# Fitting a minibinder to a Bacteroidales response regulator

A leucine sits on a surface helix of this target, with other greasy side chains beside it and a run of glutamates farther along. The protein is a response regulator from Bacteroidales, possibly just one domain of it, and its partner is a 74-residue minibinder.

Target sequence: MSSSGYILIVDDSVTNQVLLESILEEEGYKTITVSNIKEAWLRIEKERPRLILLDLLMPNTTGVEFLQEFMASSFAKHIPVFVVSAANTSYYKEKCKALGVNEFFPKPVDIKYLISRVKQVLSNQ

Starting binder: NEEEEEEEDMRLLYKIKRIIMEGIREGDAGFKAAIEEIAKIIKQISHAAEAEELLKVLIELFERRRRRRRAAAQ

This is the structural model for those sequences.
Amino acid sequence: MSSSGYILIVDDSVTNQVLLESILEEEGYKTITVSNIKEAWLRIEKERPRLILLDLLMPNTTGVEFLQEFMASSFAKHIPVFVVSAANTSYYKEKCKALGVNEFFPKPVDIKYLISRVKQVLSNQ
Amino acid sequence: NEEEEEEEDMRLLYKIKRIIMEGIREGDAGFKAAIEEIAKIIKQISHAAEAEELLKVLIELFERRRRRRRAAAQ
């Protein structure tokens, strides 16, 4: 019934925040954007998101560090994580897979594919 | 400074989004006017290549919305 949940976007690029927000809002999803890991944790602990979209490349703390902490937390059992990143090397892809990331989207984002995967993952909730 | 630059870029990016998603009138003249206004705004943005990528995404989202409206009207 409820579509009141939100998708959390963790990315320090204002352009990419607007980009992902726009894609998801057009499909009817609520989004909240945060530009760093500290704010991401504050939002997750305040109200659990339905899905996290995460950029791995942030200047002060890598998204990999967040991902390691998140996947070790009790939240990981209930919240899927999509990685959306320009860090499109085998190292990062393998690291994300080993940590249990649900999907890896290289930048520039394939809009149709992102939307279809978001719909599929959220329909299983 | 960089913080002020980012705040201005965010403002300009949302202006572009509003023009595309909320402001385009049907017809070639309305579309051309919107594109010309957006081109001027992009020149003011510090990270123009990223702004151009956002523009491509917004245009695709606009076209997807148009297709849905046409389908719903039939």

The binder faces the site with its first and third helices. Every substitution is in the binder, and a script picks them, building each mutant from the best design so far. The structures and binding effects may look convincing, but all are computed and none is measured.

## 1. What does R64M+R67A do?

Binder R64 forms a salt bridge with target E27, while R67 has no lasting contact. The mutant is predicted to bind better, so both substitutions carry forward. M64 gives up the bridge and lies against target K112, perhaps favoring the hydrocarbon stem of that lysine. A67 stays off the target, though its share of the gain is unknown.

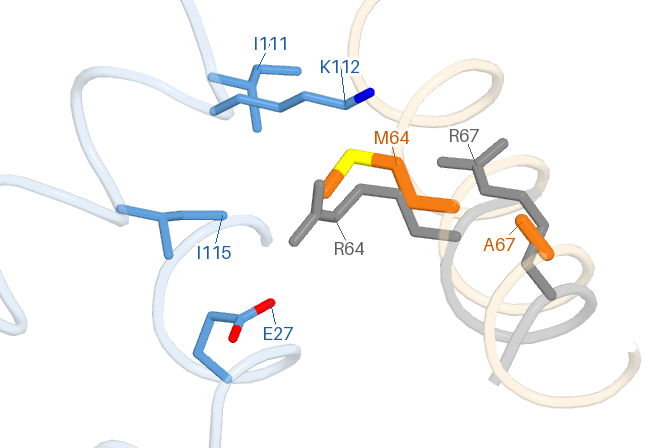
R64M+R67A near target E27, I111, K112 and I115, with old side chains gray, new ones orange and target residues blue. Dashes in these pictures mark polar contacts in a single prediction; the description keeps to bonds found in a majority of the models.

## 2. How does L13P+V57F+R65H fare?

L13 rests on target V14, T15 and V18, V57 on target L19, I23 and I111, and R65 pairs with target E26. Predicted affinity falls sharply. P13 keeps its neighbors, but F57 retains only L19, and H65 touches E26 without a salt bridge. Those losses could contribute, as could a proline straining the first helix.

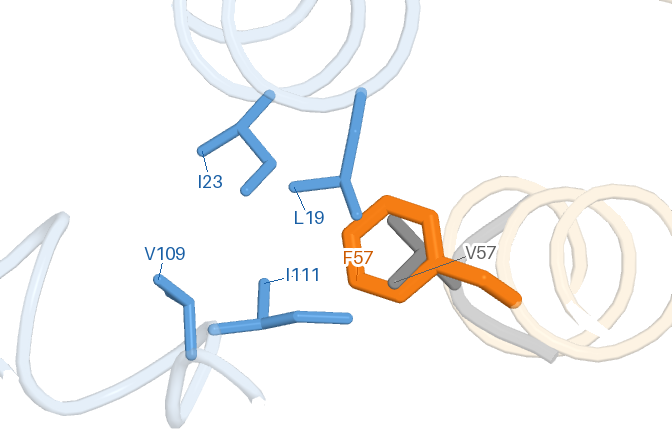
V57F beside target L19, I23, V109 and I111.

## 3. What about E50D+E60Y+R65F?

E50 leans on target T15, E60 on target I111, and R65 bridges to target E26. This is a far poorer predicted binder. The model cannot place it reliably, so its contacts are unknown. Phenylalanine cannot form a salt bridge, but the other substitutions may matter as much.

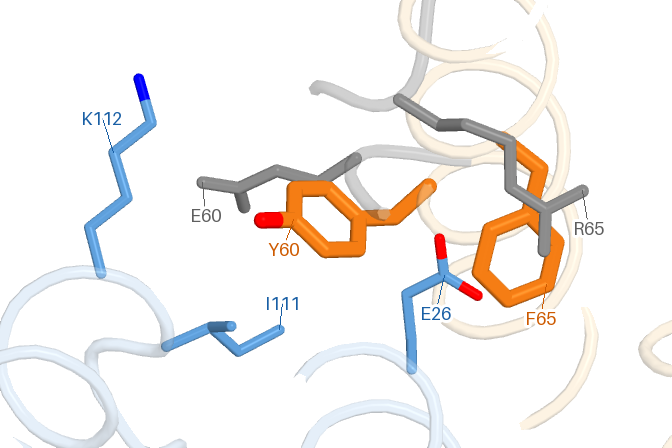
R65F and E60Y with target E26, I111 and K112.

## 4. What follows from V57A?

V57 nestles among target L19, I23 and I111. Trimming it to alanine is expected to reduce affinity. A57 reaches only L19, which suggests that valine's extra methyl groups are needed to span this hydrophobic patch.

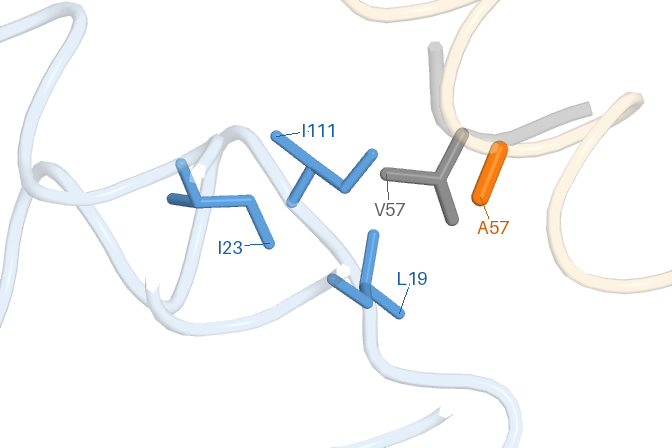
V57A facing target L19, I23 and I111.

## 5. Where does E50S+L54I lead?

E50 touches target T15, and L54 covers target T15, V18 and L19. The pair is predicted to impair binding severely, and no dependable complex emerges. Isoleucine is as greasy as leucine but branches nearer the backbone, so shape may matter, although E50S could also be responsible.

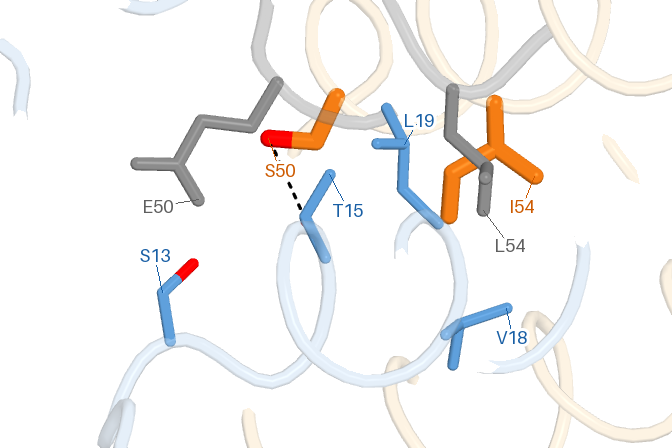
L54I and E50S near target S13, T15, V18 and L19.

## 6. What happens with A51V+L54D+V57I?

A51 grazes target T15, while L54 and V57 flank target L19. The mutant is predicted to bind much worse, with its position unresolved. Burying aspartate against a nonpolar surface is a likely cost, though not one tested separately here.

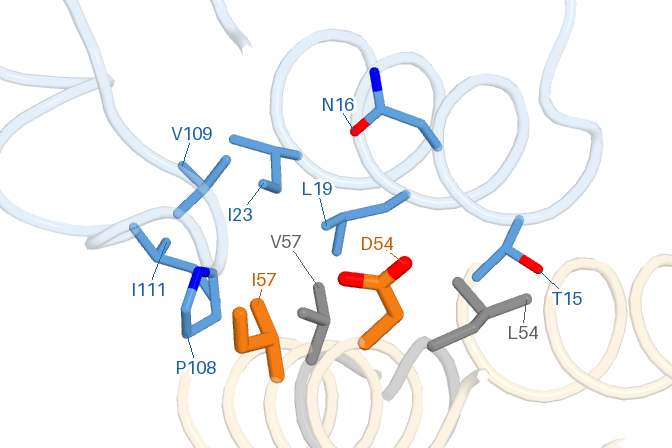
V57I and L54D amid target T15, N16, L19, I23, P108, V109 and I111.

## 7. How does M10K+V57A+L61P compare?

M10 contacts target V14, V57 sits in the patch around target L19, and L61 lies over target S22 and I23. Predicted affinity falls steeply, leaving no trustworthy arrangement. V57A is already unfavorable alone, and a proline within the third helix may add to the damage.

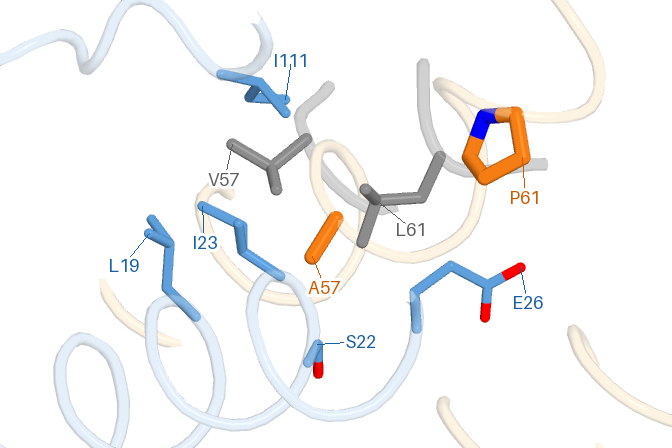
L61P and V57A, overlaid on the earlier pose, with target L19, S22, I23, E26 and I111.

## 8. What comes of E6H+L13R+V57F?

E6 brushes target V14, L13 lies across target V14, T15 and V18, and V57 meets target L19, I23 and I111. The combination is expected to reduce affinity greatly, and its docking is uncertain. A charge at 13 and a large ring at 57 could both disturb close nonpolar packing.

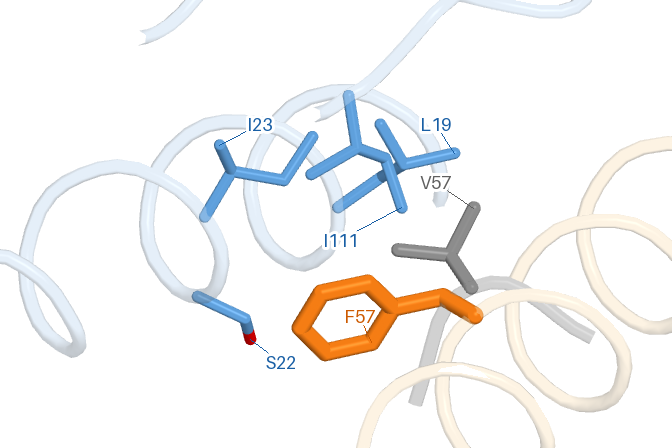
V57F, overlaid on the earlier pose, with target L19, S22, I23 and I111.

## 9. What does I20R+I45L+E53Q change?

Neither I20 nor the loop residue I45 holds a contact, and E53 only skims target P108. The trio is predicted to improve binding and becomes the best design so far. R20 hydrogen-bonds to target S22 and forms salt bridges with target E25 and E26. L45 lightly touches target T15, Q53 grazes target L19 and P108, and binder Y14 lets go of target V18 and E21. Arginine meeting an acidic patch is an appealing explanation, but it is not isolated.

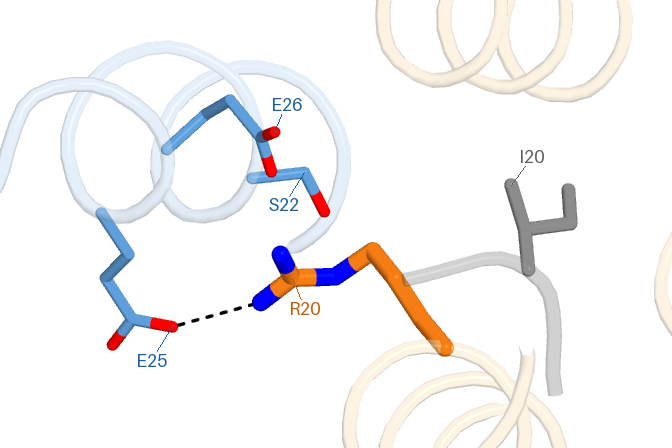
I20R near target S22, E25 and E26, with the old binder overlaid on the new pose.

## 10. Does E6D make a difference?

E6 makes only glancing contact with target V14. With aspartate there, the design is a poorer predicted binder. The shorter side chain loses that touch while keeping its negative charge, though so faint a contact hardly explains the drop.

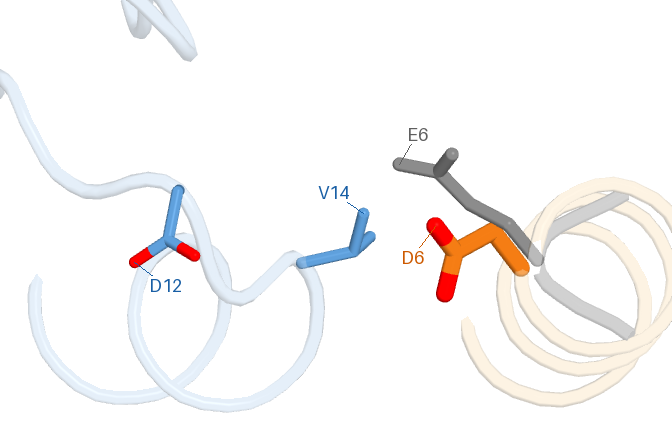
E6D beside target D12 and V14.

## 11. What is the effect of L54E?

L54 sits against target T15, V18 and L19. This single substitution is predicted to impair binding drastically, and the model finds no convincing fit. Glutamate would probably have to shed water with no positive partner to compensate, a strong hint that this spot needs a hydrophobic residue.

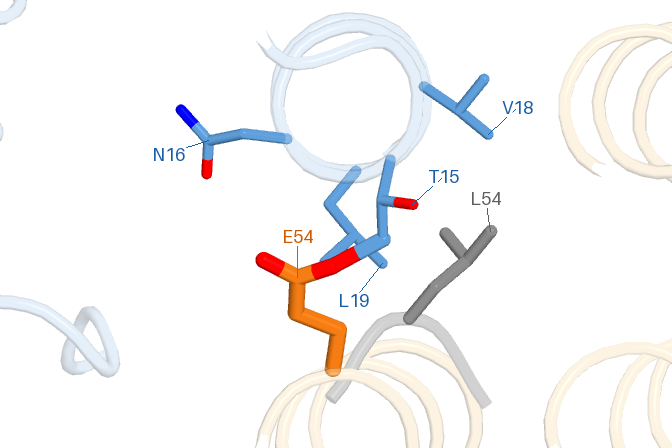
L54E among target T15, N16, V18 and L19.

## 12. How does R65Y+R68N turn out?

R65 and R68 form salt bridges with target E26 and E27, respectively. The mutant is predicted to bind far worse and cannot be positioned with confidence. Both replacements are neutral, so lost attraction to the acidic end of the target helix is a plausible cause.

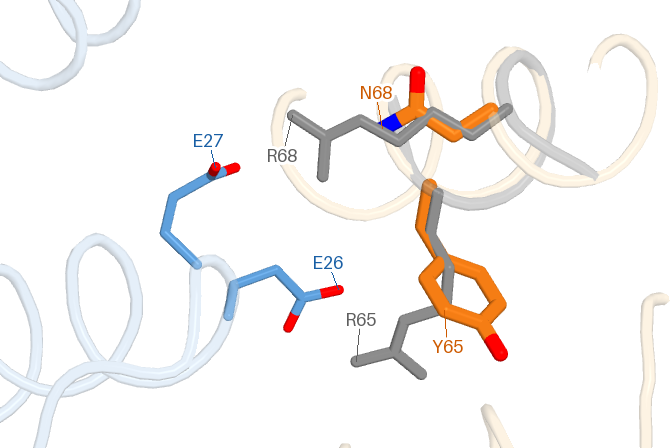
R65Y+R68N opposite target E26 and E27.

## 13. And E6R?

E6, again, just brushes target V14. Predicted affinity rises, and the substitution is kept. R6 rests against V14 and hydrogen-bonds to target S35 and the backbone of target D12. Arginine's reach and hydrogen-bond donors seem to supply what glutamate and aspartate cannot.

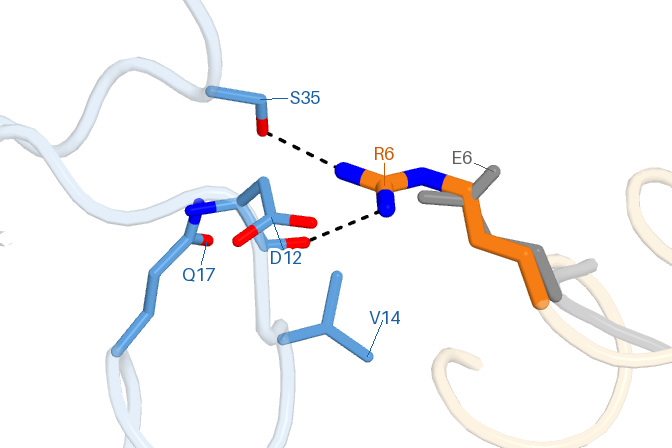
E6R with target D12, V14, Q17 and S35.

## 14. What does L45F+R65E bring?

L45 has a faint contact with target T15, and R65 pairs with target E26. The result is a much poorer predicted binder with no settled placement. E65 would put like charges face to face, although the bulkier loop residue may contribute too.

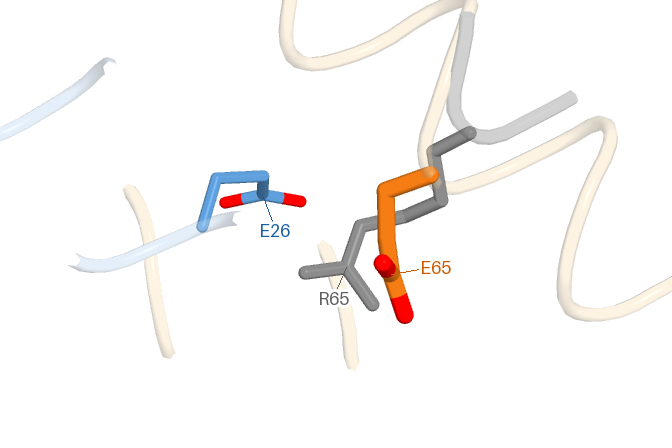
R65E next to target E26.

## 15. Where does D9Y+R20N+L54V land?

D9 skims target V14, R20 bridges to target E26, and L54 covers target T15, V18 and L19. Together these substitutions are expected to reduce affinity substantially. Y9 gains a hydrogen bond to T15, but N20 only grazes E26 and V54 keeps just T15. R6 also loses its hydrogen bonds. The shorter side chains probably leave too much of the site unengaged.

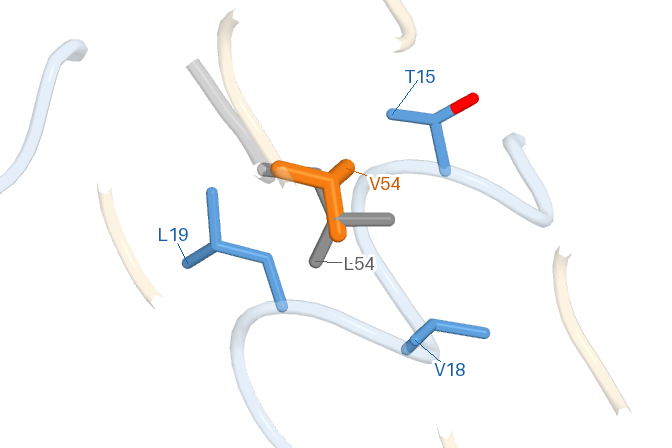
L54V facing target T15, V18 and L19.

## 16. What about R6E+L45E+V57L?

R6 hydrogen-bonds to target D12 and S35, L45 brushes target T15, and V57 contacts target L19, I23 and I111. Predicted affinity falls a long way, and the binding geometry is unclear. R6E undoes an earlier gain, so the loss cannot be pinned on the new glutamate at 45 or the leucine at 57.

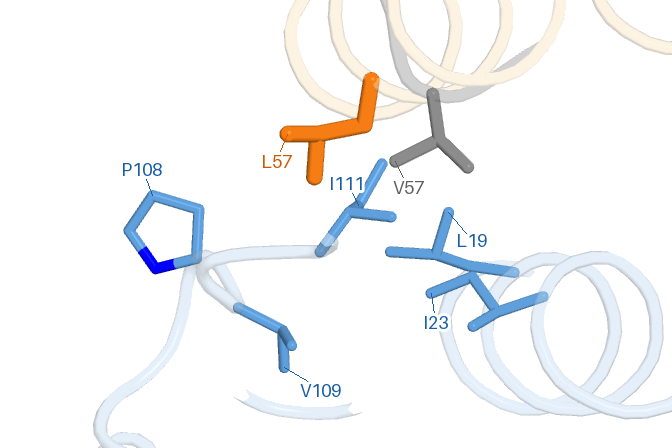
V57L near target L19, I23, P108, V109 and I111.

## 17. How does R6M+L61E do?

R6 reaches target D12, V14 and S35, while L61 lies along target S22, I23 and E26. The mutant is predicted to bind much worse, and no reliable complex forms in the model. Methionine cannot make arginine's hydrogen bonds, and E61 would bring a negative charge beside E26.

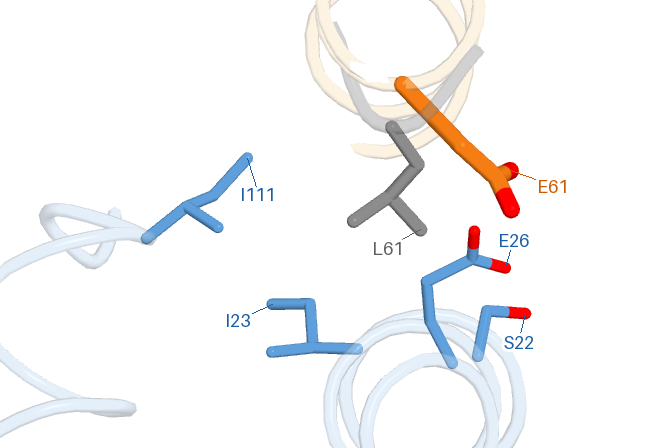
L61E, overlaid on the earlier pose, with target S22, I23, E26 and I111.

## 18. What results from K17G+E60L+R68E?

K17 touches target V18 and pairs with target E21, E60 leans on target I111, and R68 bridges to target E27. This set is predicted to impair binding heavily, leaving the orientation in doubt. Lost charge pairing is a likely factor, and glycine may also loosen the first helix.

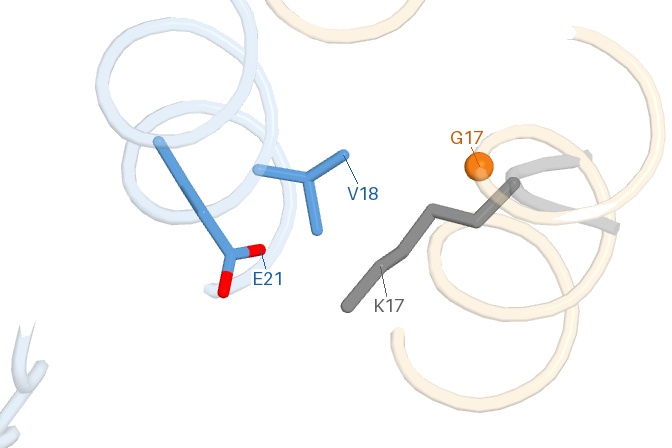
K17G, overlaid on the earlier pose, with target V18 and E21.

## 19. What does M10I+L58N+R65T do?

M10 meets target V14, L58 grazes target S22, and R65 pairs with target E26. Predicted affinity falls sharply. I10 still contacts V14, N58 loses touch with the target, and T65 meets E26 without a salt bridge. R20 loses its bridge as well, while L54 slips off target V18 and V57 off target I23, suggesting a wider disturbance.

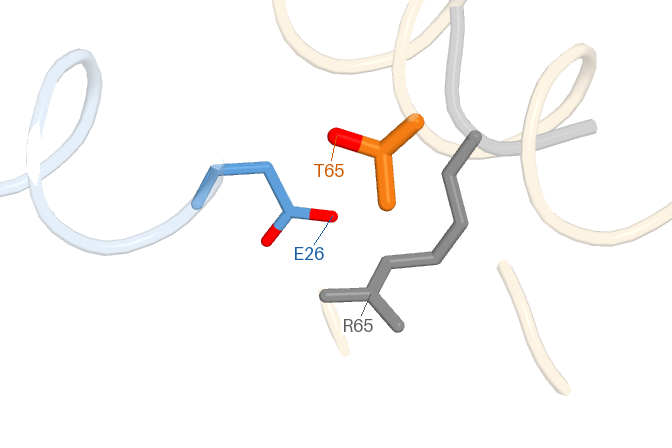
R65T beside target E26.

## What this target wants

The best design overall is mutant 13, which carries E6R+I20R+I45L+E53Q+R64M+R67A. It is predicted to bind far better than the starting design, and its interface is modelled with confidence.

Final binder: NEEEEREEDMRLLYKIKRIRMEGIREGDAGFKAAIEEIAKIIKQLSHAAEAEQLLKVLIELFEMRRARRRAAAQ

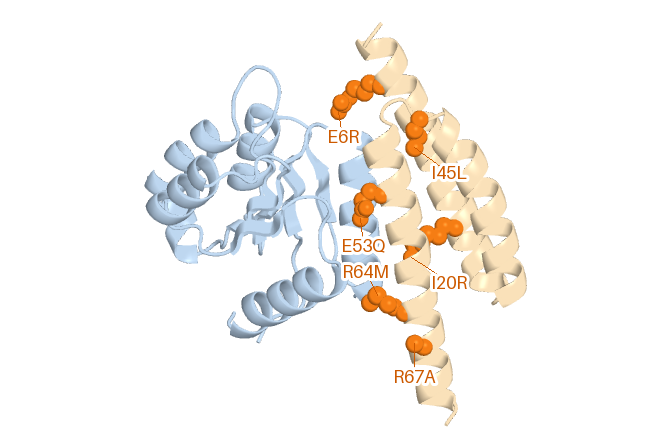
The final complex, with the target pale blue, the binder pale orange and side chains that differ from the start as orange spheres.

The predictions favor a closely fitted hydrophobic center: binder L54 over target T15, V18 and L19, and V57 against target L19, I23 and I111. Single substitutions support both, arguing against an acid at 54 or a smaller residue at 57. M10, L13 and L61 extend this nonpolar surface, with M64 against target K112.

Around that center, the predictions favor long, positive side chains. Arginine at 6, reaching the target's D12 backbone and S35, has the most direct support. Binder K17 pairs with target E21, R20 and R65 with target E26, and R68 with target E27, though these are only ever changed alongside other positions.

The models disfavor acids at the center or facing the target's glutamates. Mutants with proline or glycine in the contacting helices, or with other hydrophobic shapes at 54 and 57, also fare poorly in prediction, although most mix several substitutions and so leave the blame shared.